The target is a DUF3343 domain-containing protein from an Oscillospiraceae bacterium.

Target sequence: MQRYCFTFRSITSAMQAQTLLKQAGIPAALMRTPSELRTHGCGYCLSVGEKSYFASESILMQGEKRYQKSYQRTEHGSWQEVEA

Starting nanobody, numbered sequentially along the chain: QVQLQESGGGLVQAGGSLRLSCAVSGILVSSAVMYWYRQAPGKQRELVAIIDPDGYTYYADSAKGRFTISRDNTKNTVYLQMDNLKPEDTAVYYCNAYRRRRNYWGQGTQVTVSS

A model of the two together, with the target as the first chain:
Amino acid sequence: MQRYCFTFRSITSAMQAQTLLKQAGIPAALMRTPSELRTHGCGYCLSVGEKSYFASESILMQGEKRYQKSYQRTEHGSWQEVEA
Amino acid sequence: QVQLQESGGGLVQAGGSLRLSCAVSGILVSSAVMYWYRQAPGKQRELVAIIDPDGYTYYADSAKGRFTISRDNTKNTVYLQMDNLKPEDTAVYYCNAYRRRRNYWGQGTQVTVSS
Repeated sequence: MQRYCFTFRSITSAMQAQTLLKQAGIPAALMRTPSELRTHGCGYCLSVGEKSYFASESILMQGEKRYQKSYQRTEHGSWQEVEA
Repeated sequence: QVQLQESGGGLVQAGGSLRLSCAVSGILVSSAVMYWYRQAPGKQRELVAIIDPDGYTYYADSAKGRFTISRDNTKNTVYLQMDNLKPEDTAVYYCNAYRRRRNYWGQGTQVTVSS
């Protein structure tokens, strides 16, 4: 079950991030950012499973931050920004 | 004040095993994403294994099936069990902790695998 997403301004940066996660054995689905989140200018996101969030966030923060924001899908089906 | 100290490296023949330890002070290993990386001479540092705060593990393809990351929360120590070692595993192995958007690194321990 995909419970988190990381947002990106370009498909190129999302694909680069996806490659980093794949190299660590973490599957991530590239998709269009959910419509309710697109007001921030980030049209693409990588969706990861609930148990992969900490490792994924860590990998995408190594050296330089590779994503704009991260969101958790609530039990009601909406998205909530993950606090730093 | 956060410190990571690797140990357990050494010289081993191909096919042998080693267990690396990373003793941590200043933070709880159960509160961080813990990594093992390695760096061979003239090469870039590469990921080996990850254990996250919830205990989920992830491995690079080169380590799958041969290496096992684990931790002991009571000793605040992370381990890397390395089995069926090959000469291409020769590298300095580093422990790394990521917590609250900060990275902490150990000094590394040398592993040398002879053919």

Every structure and every effect on binding we discuss is computed, and none is measured.

## Round 1: Y56F, Y58F, R101K, N103D

In the binder's CDR2, Y56 rests on target K51, while Y58 contacts I26 and A55 and hydrogen-bonds to the K51 backbone. In CDR3, R101 lies against target M61 and A84, and N103 hydrogen-bonds to Q62. With all four edited, predicted binding is much weaker than for the starting design, our baseline. No reliable pose emerges, so we cannot single out a cause.

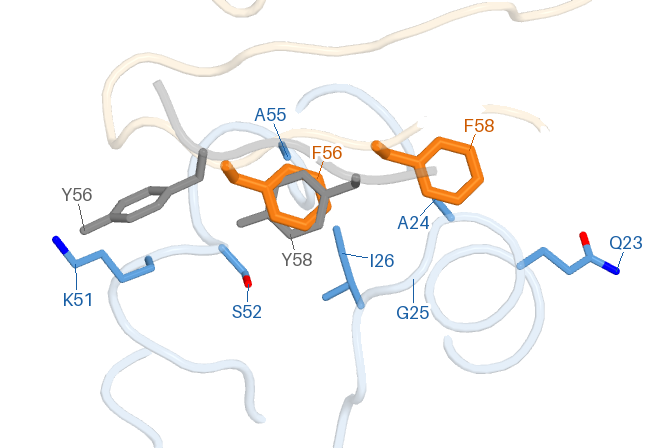
Binder edits Y58F and Y56F near target I26, K51 and A55, with old side chains gray, new ones orange and target residues blue. Each close-up shows one of several predicted models, with close polar atoms joined by dashes; the text goes by what most predictions agree on, which may be fewer bonds.

## Round 2: P53N, Y58A, Y98T

Besides Y58, this round changes P53 in CDR2, which touches target F54, and Y98 in CDR3, which lies across target E57, S58 and M61 and hydrogen-bonds to E57. Predicted affinity falls sharply. The binder's placement is uncertain, but removing three rings plausibly costs too much contact surface.

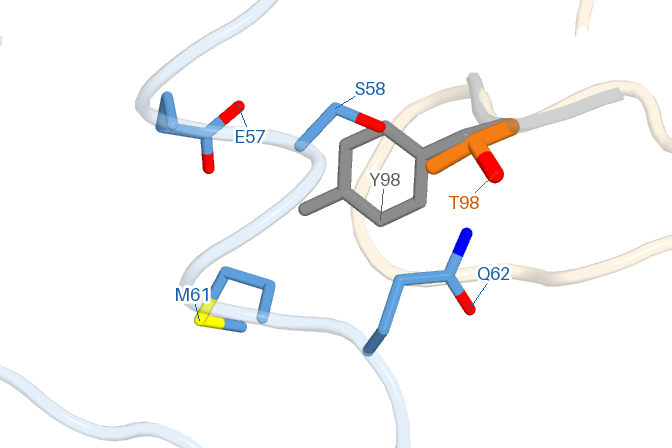
Y98T, overlaid on the baseline pose, with target E57, S58 and M61.

## Round 3: V33Y

Binder V33, in CDR1, sits against F54 and S58 on a target helix. Tyrosine here brings a large predicted loss. There is no trustworthy pose to inspect, though the ring may be too big for the space.

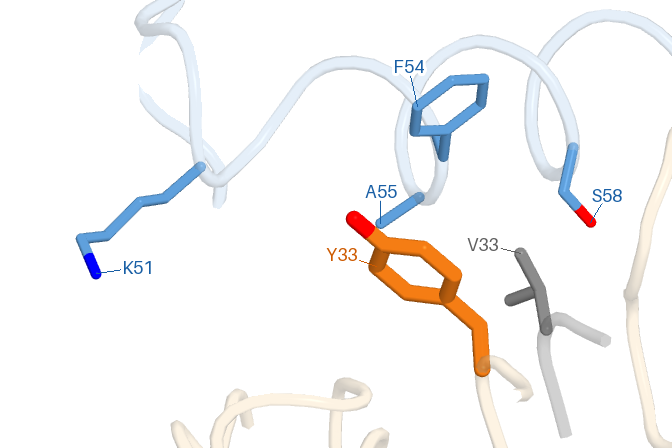
V33Y beside target F54 and S58.

## Round 4: Y58W, N96S, Y98N, R101V

We revisit binder Y58, Y98 and R101, and also shorten N96, a CDR3 residue hydrogen-bonded to target Q62. The variant is predicted to bind far more weakly. It finds no convincing position, and the four effects cannot be separated.

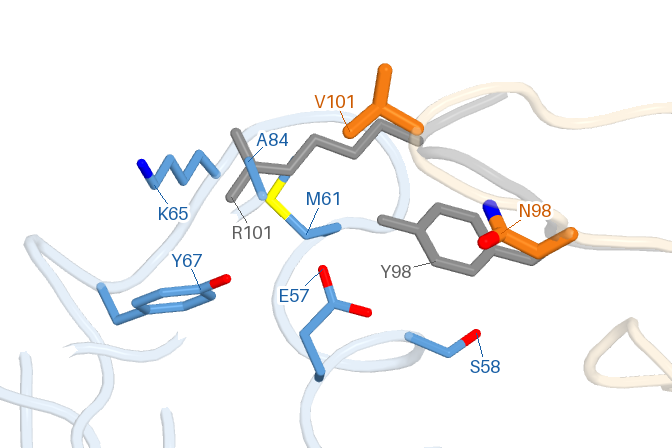
R101V and Y98N, overlaid on the baseline pose, with target E57, M61 and K65.

## Round 5: D54L

Binder D54, in CDR2, only grazes the target's F54. With leucine, predicted binding is stronger. L54 settles against the ring, probably because a hydrophobic side chain suits an aromatic surface better than a carboxylate does. Elsewhere, binder N103 adds packing on target Q62, and R101 is no longer close to the like charge of target K65. D54L joins the baseline.

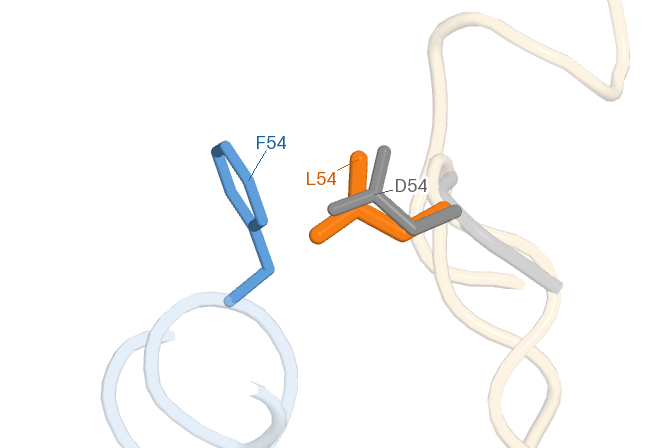
D54L next to target F54.

## Round 6: Y59E

Binder Y59, in CDR2, makes only glancing contact with target A24. Predicted affinity falls with glutamate, which touches A24 just as lightly. The binder's framework Y37 loses its hydrogen bond to target Q62, but the contacts offer no clear explanation.

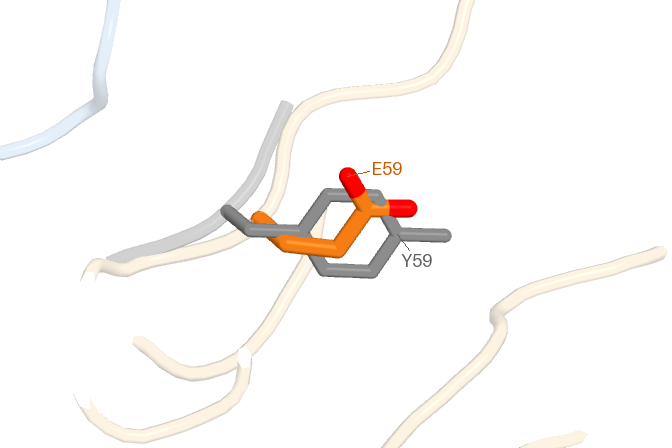
Y59E, with no target residue near enough to draw.

## Round 7: D52N

Binder D52, also in CDR2, brushes target K51, F54 and A55. The amide version is predicted to bind more weakly, and its pose is unreliable. Since asparagine keeps the size but drops the charge, the acid may matter, perhaps by complementing K51.

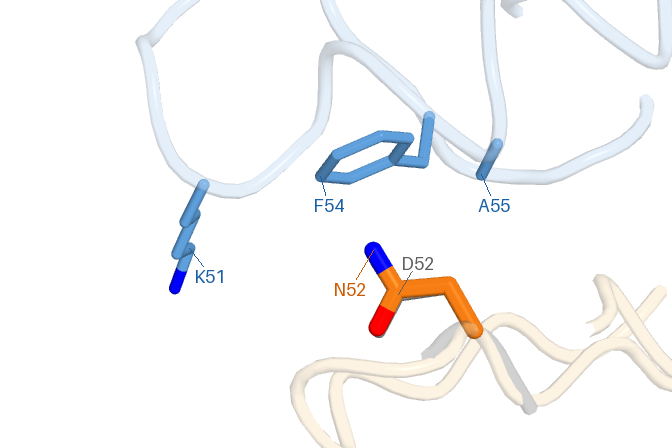
D52N, overlaid on the baseline pose, with target K51, F54 and A55.

## Round 8: Y56F

Now we remove only the hydroxyl from binder Y56, whose ring lies on target K51. Predicted binding is essentially unchanged, and we keep the baseline. F56 holds the same contact, suggesting that the hydroxyl is dispensable. Binder Y37 loses its hydrogen bond to target Q62, N103 loses its packing there, and R101 again approaches target K65, all at little apparent net cost.

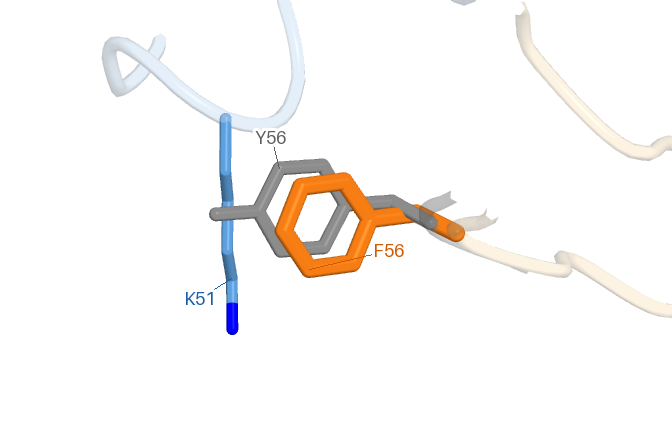
Y56F beside target K51.

## Round 9: D52M, Y59F, Y98T, N103Y

Two light contacts, binder D52 and Y59, change along with two substantial ones: Y98 on the target helix and N103 at target Q62. The result is a large predicted loss, without a dependable pose. Losing the acid at 52 could contribute, as could either CDR3 edit.

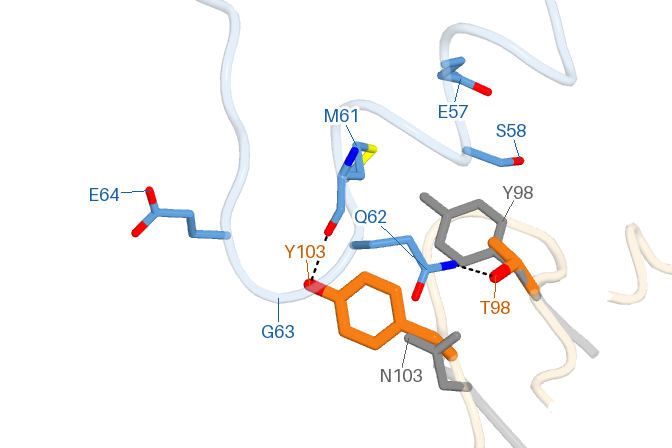
Y98T and N103Y near target E57, S58, M61 and Q62.

## Round 10: V33Y, D52N, L54D, Y56S

These four binder residues face the target's K51 to S58 stretch, with V33 and L54 on F54 and Y56 on K51. Predicted affinity drops steeply. No pose is well defined, but the loss fits what we have seen: V33Y and D52N are each unfavorable alone, and L54D undoes round 5.

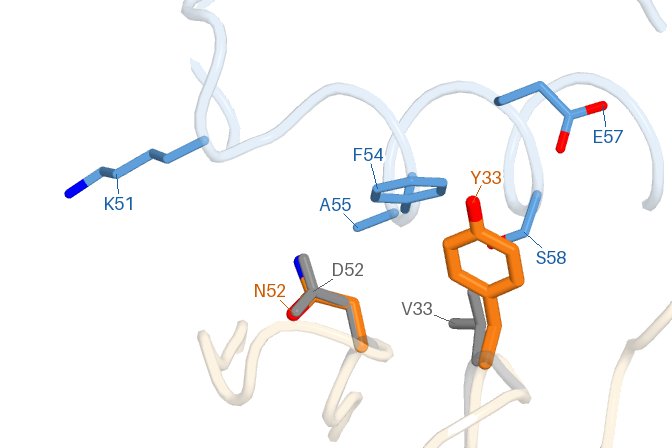
V33Y and D52N, overlaid on the baseline pose, with target K51, F54 and S58.

## Round 11: V33M, D52Y, Y98I

Binder V33, against target F54 and S58, grows longer. The lightly contacting D52 becomes aromatic, and Y98, over target E57 to M61, becomes aliphatic. Predicted binding is far weaker, and the complex is too uncertain to read. Crowding at 33 or 52 is possible, as is the cost of the missing acid or the Y98 ring.

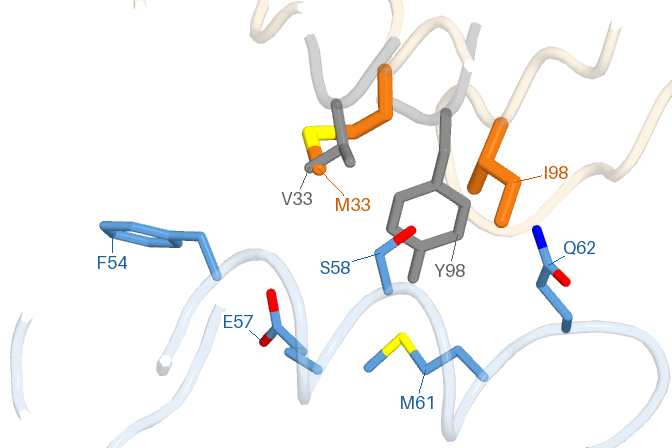
Y98I and V33M near target F54, E57, S58 and M61.

## Round 12: Y56D

We return to binder Y56 and put an acid in place of the ring that rests on target K51. This gives a predicted loss. D56 hardly reaches the lysine, and no salt bridge appears. Taken with Y56F, this suggests that ring packing matters more here than an opposite charge.

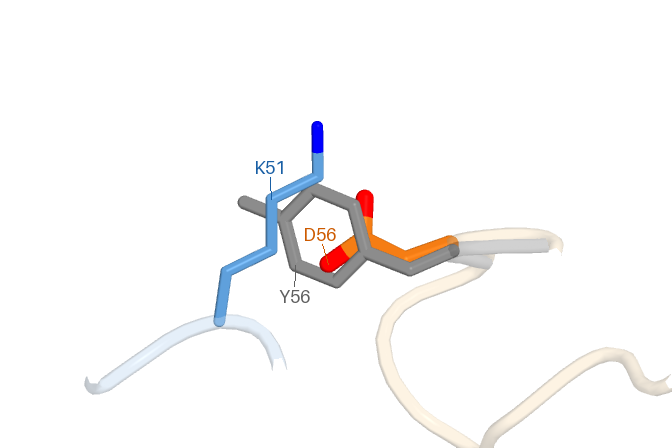
Y56D beside target K51.

## Round 13: I50F

Binder I50, in CDR2, makes a hydrophobic contact with target I59. With phenylalanine, the design is predicted to bind much more weakly. We have no credible pose, but a rigid ring probably overfills this spot.

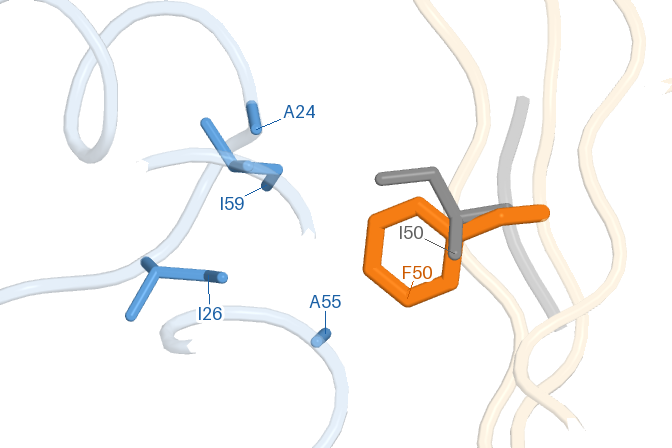
I50F near target A55 and I59.

## Round 14: Y98N

Here binder Y98 changes alone, giving up the side chain that spans target E57, S58 and M61. Predicted affinity falls. N98 merely skims S58 and Q62, and the hydrogen bond to E57 is gone. Asparagine seems too short to cover this face of the helix.

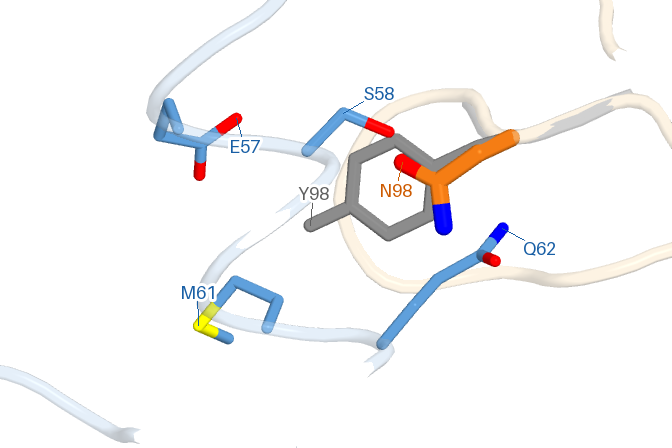
Y98N with target E57, S58, M61 and Q62.

## Round 15: L54F

Binder L54, which leans on the target's F54, becomes a phenylalanine itself. Predicted binding is weaker. The two rings do touch, while binder N103 loses its packing on target Q62. The contacts do not settle why leucine fares better, though its shape may fit more comfortably.

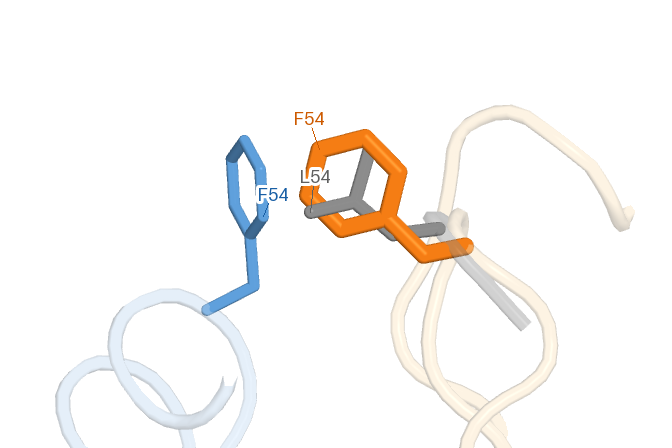
Binder edit L54F beside the target's F54.

## Round 16: I50L

Binder I50, against target I59, is exchanged for its isomer. Predicted affinity holds about level, so the baseline stays. L50 touches both I59 and A55. Alongside I50F, this suggests room for different branching but not for an aromatic ring.

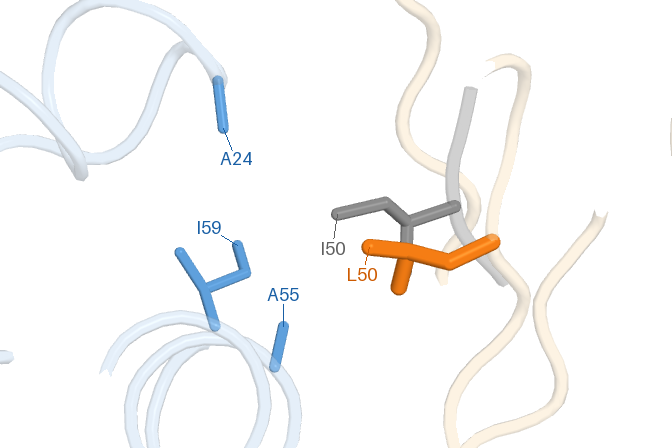
I50L near target A55 and I59.

## Round 17: V29A, Y58F, N103D

Binder V29, in CDR1, has no consistent target contact. Y58 touches target I26 and A55 and hydrogen-bonds to the K51 backbone, while N103 engages Q62. Together the edits give a large predicted gain, and all three enter the baseline.

F58 gives up the hydrogen bond but contacts target I26, S52 and A55, perhaps seating better without a hydroxyl. D103 keeps its hold on Q62, and A29 stays out of the interface. Binder D52 now presses on target F54, while Y98 lets go of E57 and Y35 stops packing on S58. No edit can take sole credit. Y58F and N103D also appear in round 1, so the accompanying residues evidently matter.

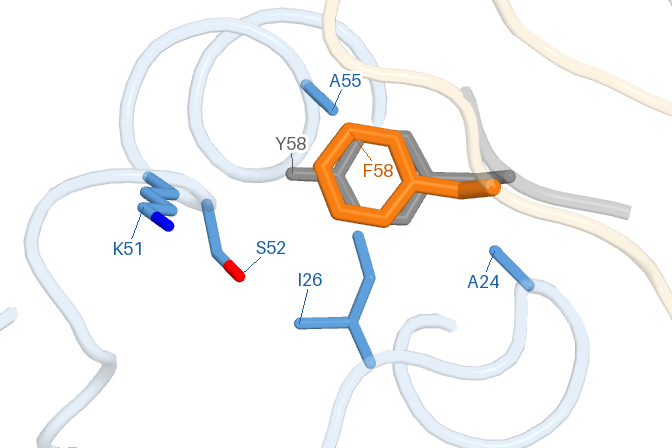
Y58F with target I26, K51, S52 and A55.

## Round 18: Y35L, D52E, R101V, D103N

Binder Y35, in CDR1, hydrogen-bonds to target S58 and the I59 backbone, and lies against I59 and Q62. D52 contacts target F54, R101 rests on M61 near the positive K65, and D103 bonds to Q62. With these four edits the design is predicted to bind more tightly, and it becomes the baseline.

V101 keeps the M61 contact without the like charge. N103 hydrogen-bonds to both Q62 and the M61 backbone, which an amide donor can do. Binder Y98 regains target E57, and Y37 trades its hydrogen bond to Q62 for packing. However, L35 and E52 touch the target only lightly, and L54 leaves target F54. The improvements around CDR3 may outweigh those losses, but no edit is isolated.

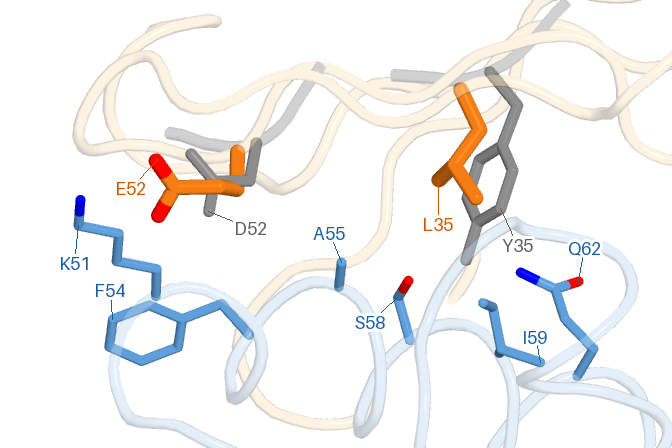
Y35L and D52E near target F54, A55, S58 and I59.

## What this target wants

The round 18 design is the best overall, with a confidently modelled interface and much stronger predicted binding than the start. It carries V29A, Y35L, D52E, D54L, Y58F and R101V.

Final sequence: QVQLQESGGGLVQAGGSLRLSCAVSGILASSAVMLWYRQAPGKQRELVAIIEPLGYTFYADSAKGRFTISRDNTKNTVYLQMDNLKPEDTAVYYCNAYRRVRNYWGQGTQVTVSS

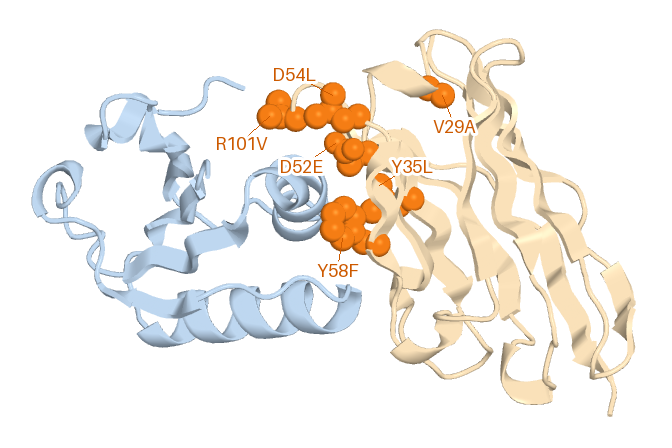
The final complex, with the target pale blue, the binder pale orange and side chains that differ from the start as orange spheres.

The predictions favor a binder that covers the target's K51 to M61 helical face with well-sized, largely hydrophobic side chains. That means a small one at binder 33 against target F54 and S58, and isoleucine or leucine at 50 against I59. Rings suit 56, on target K51, and 58, on I26, S52 and A55. Binder P53 and framework L47 add contacts with target F54 and A24.

At the other end, the predictions favor tyrosine at binder 98 across target E57, S58 and M61, and hydrogen-bonding partners for Q62 at 96 and 103. Valine at 101 and an acid at 52 fit the best design, though their individual contributions are less certain. Leucine beats aspartate and phenylalanine at 54, even if its direct contact does not last.

The predictions argue against tyrosine at binder 33, phenylalanine at 50, neutralizing 52, glutamate at 59, and replacing the rings at 56 or 98 with short polar side chains.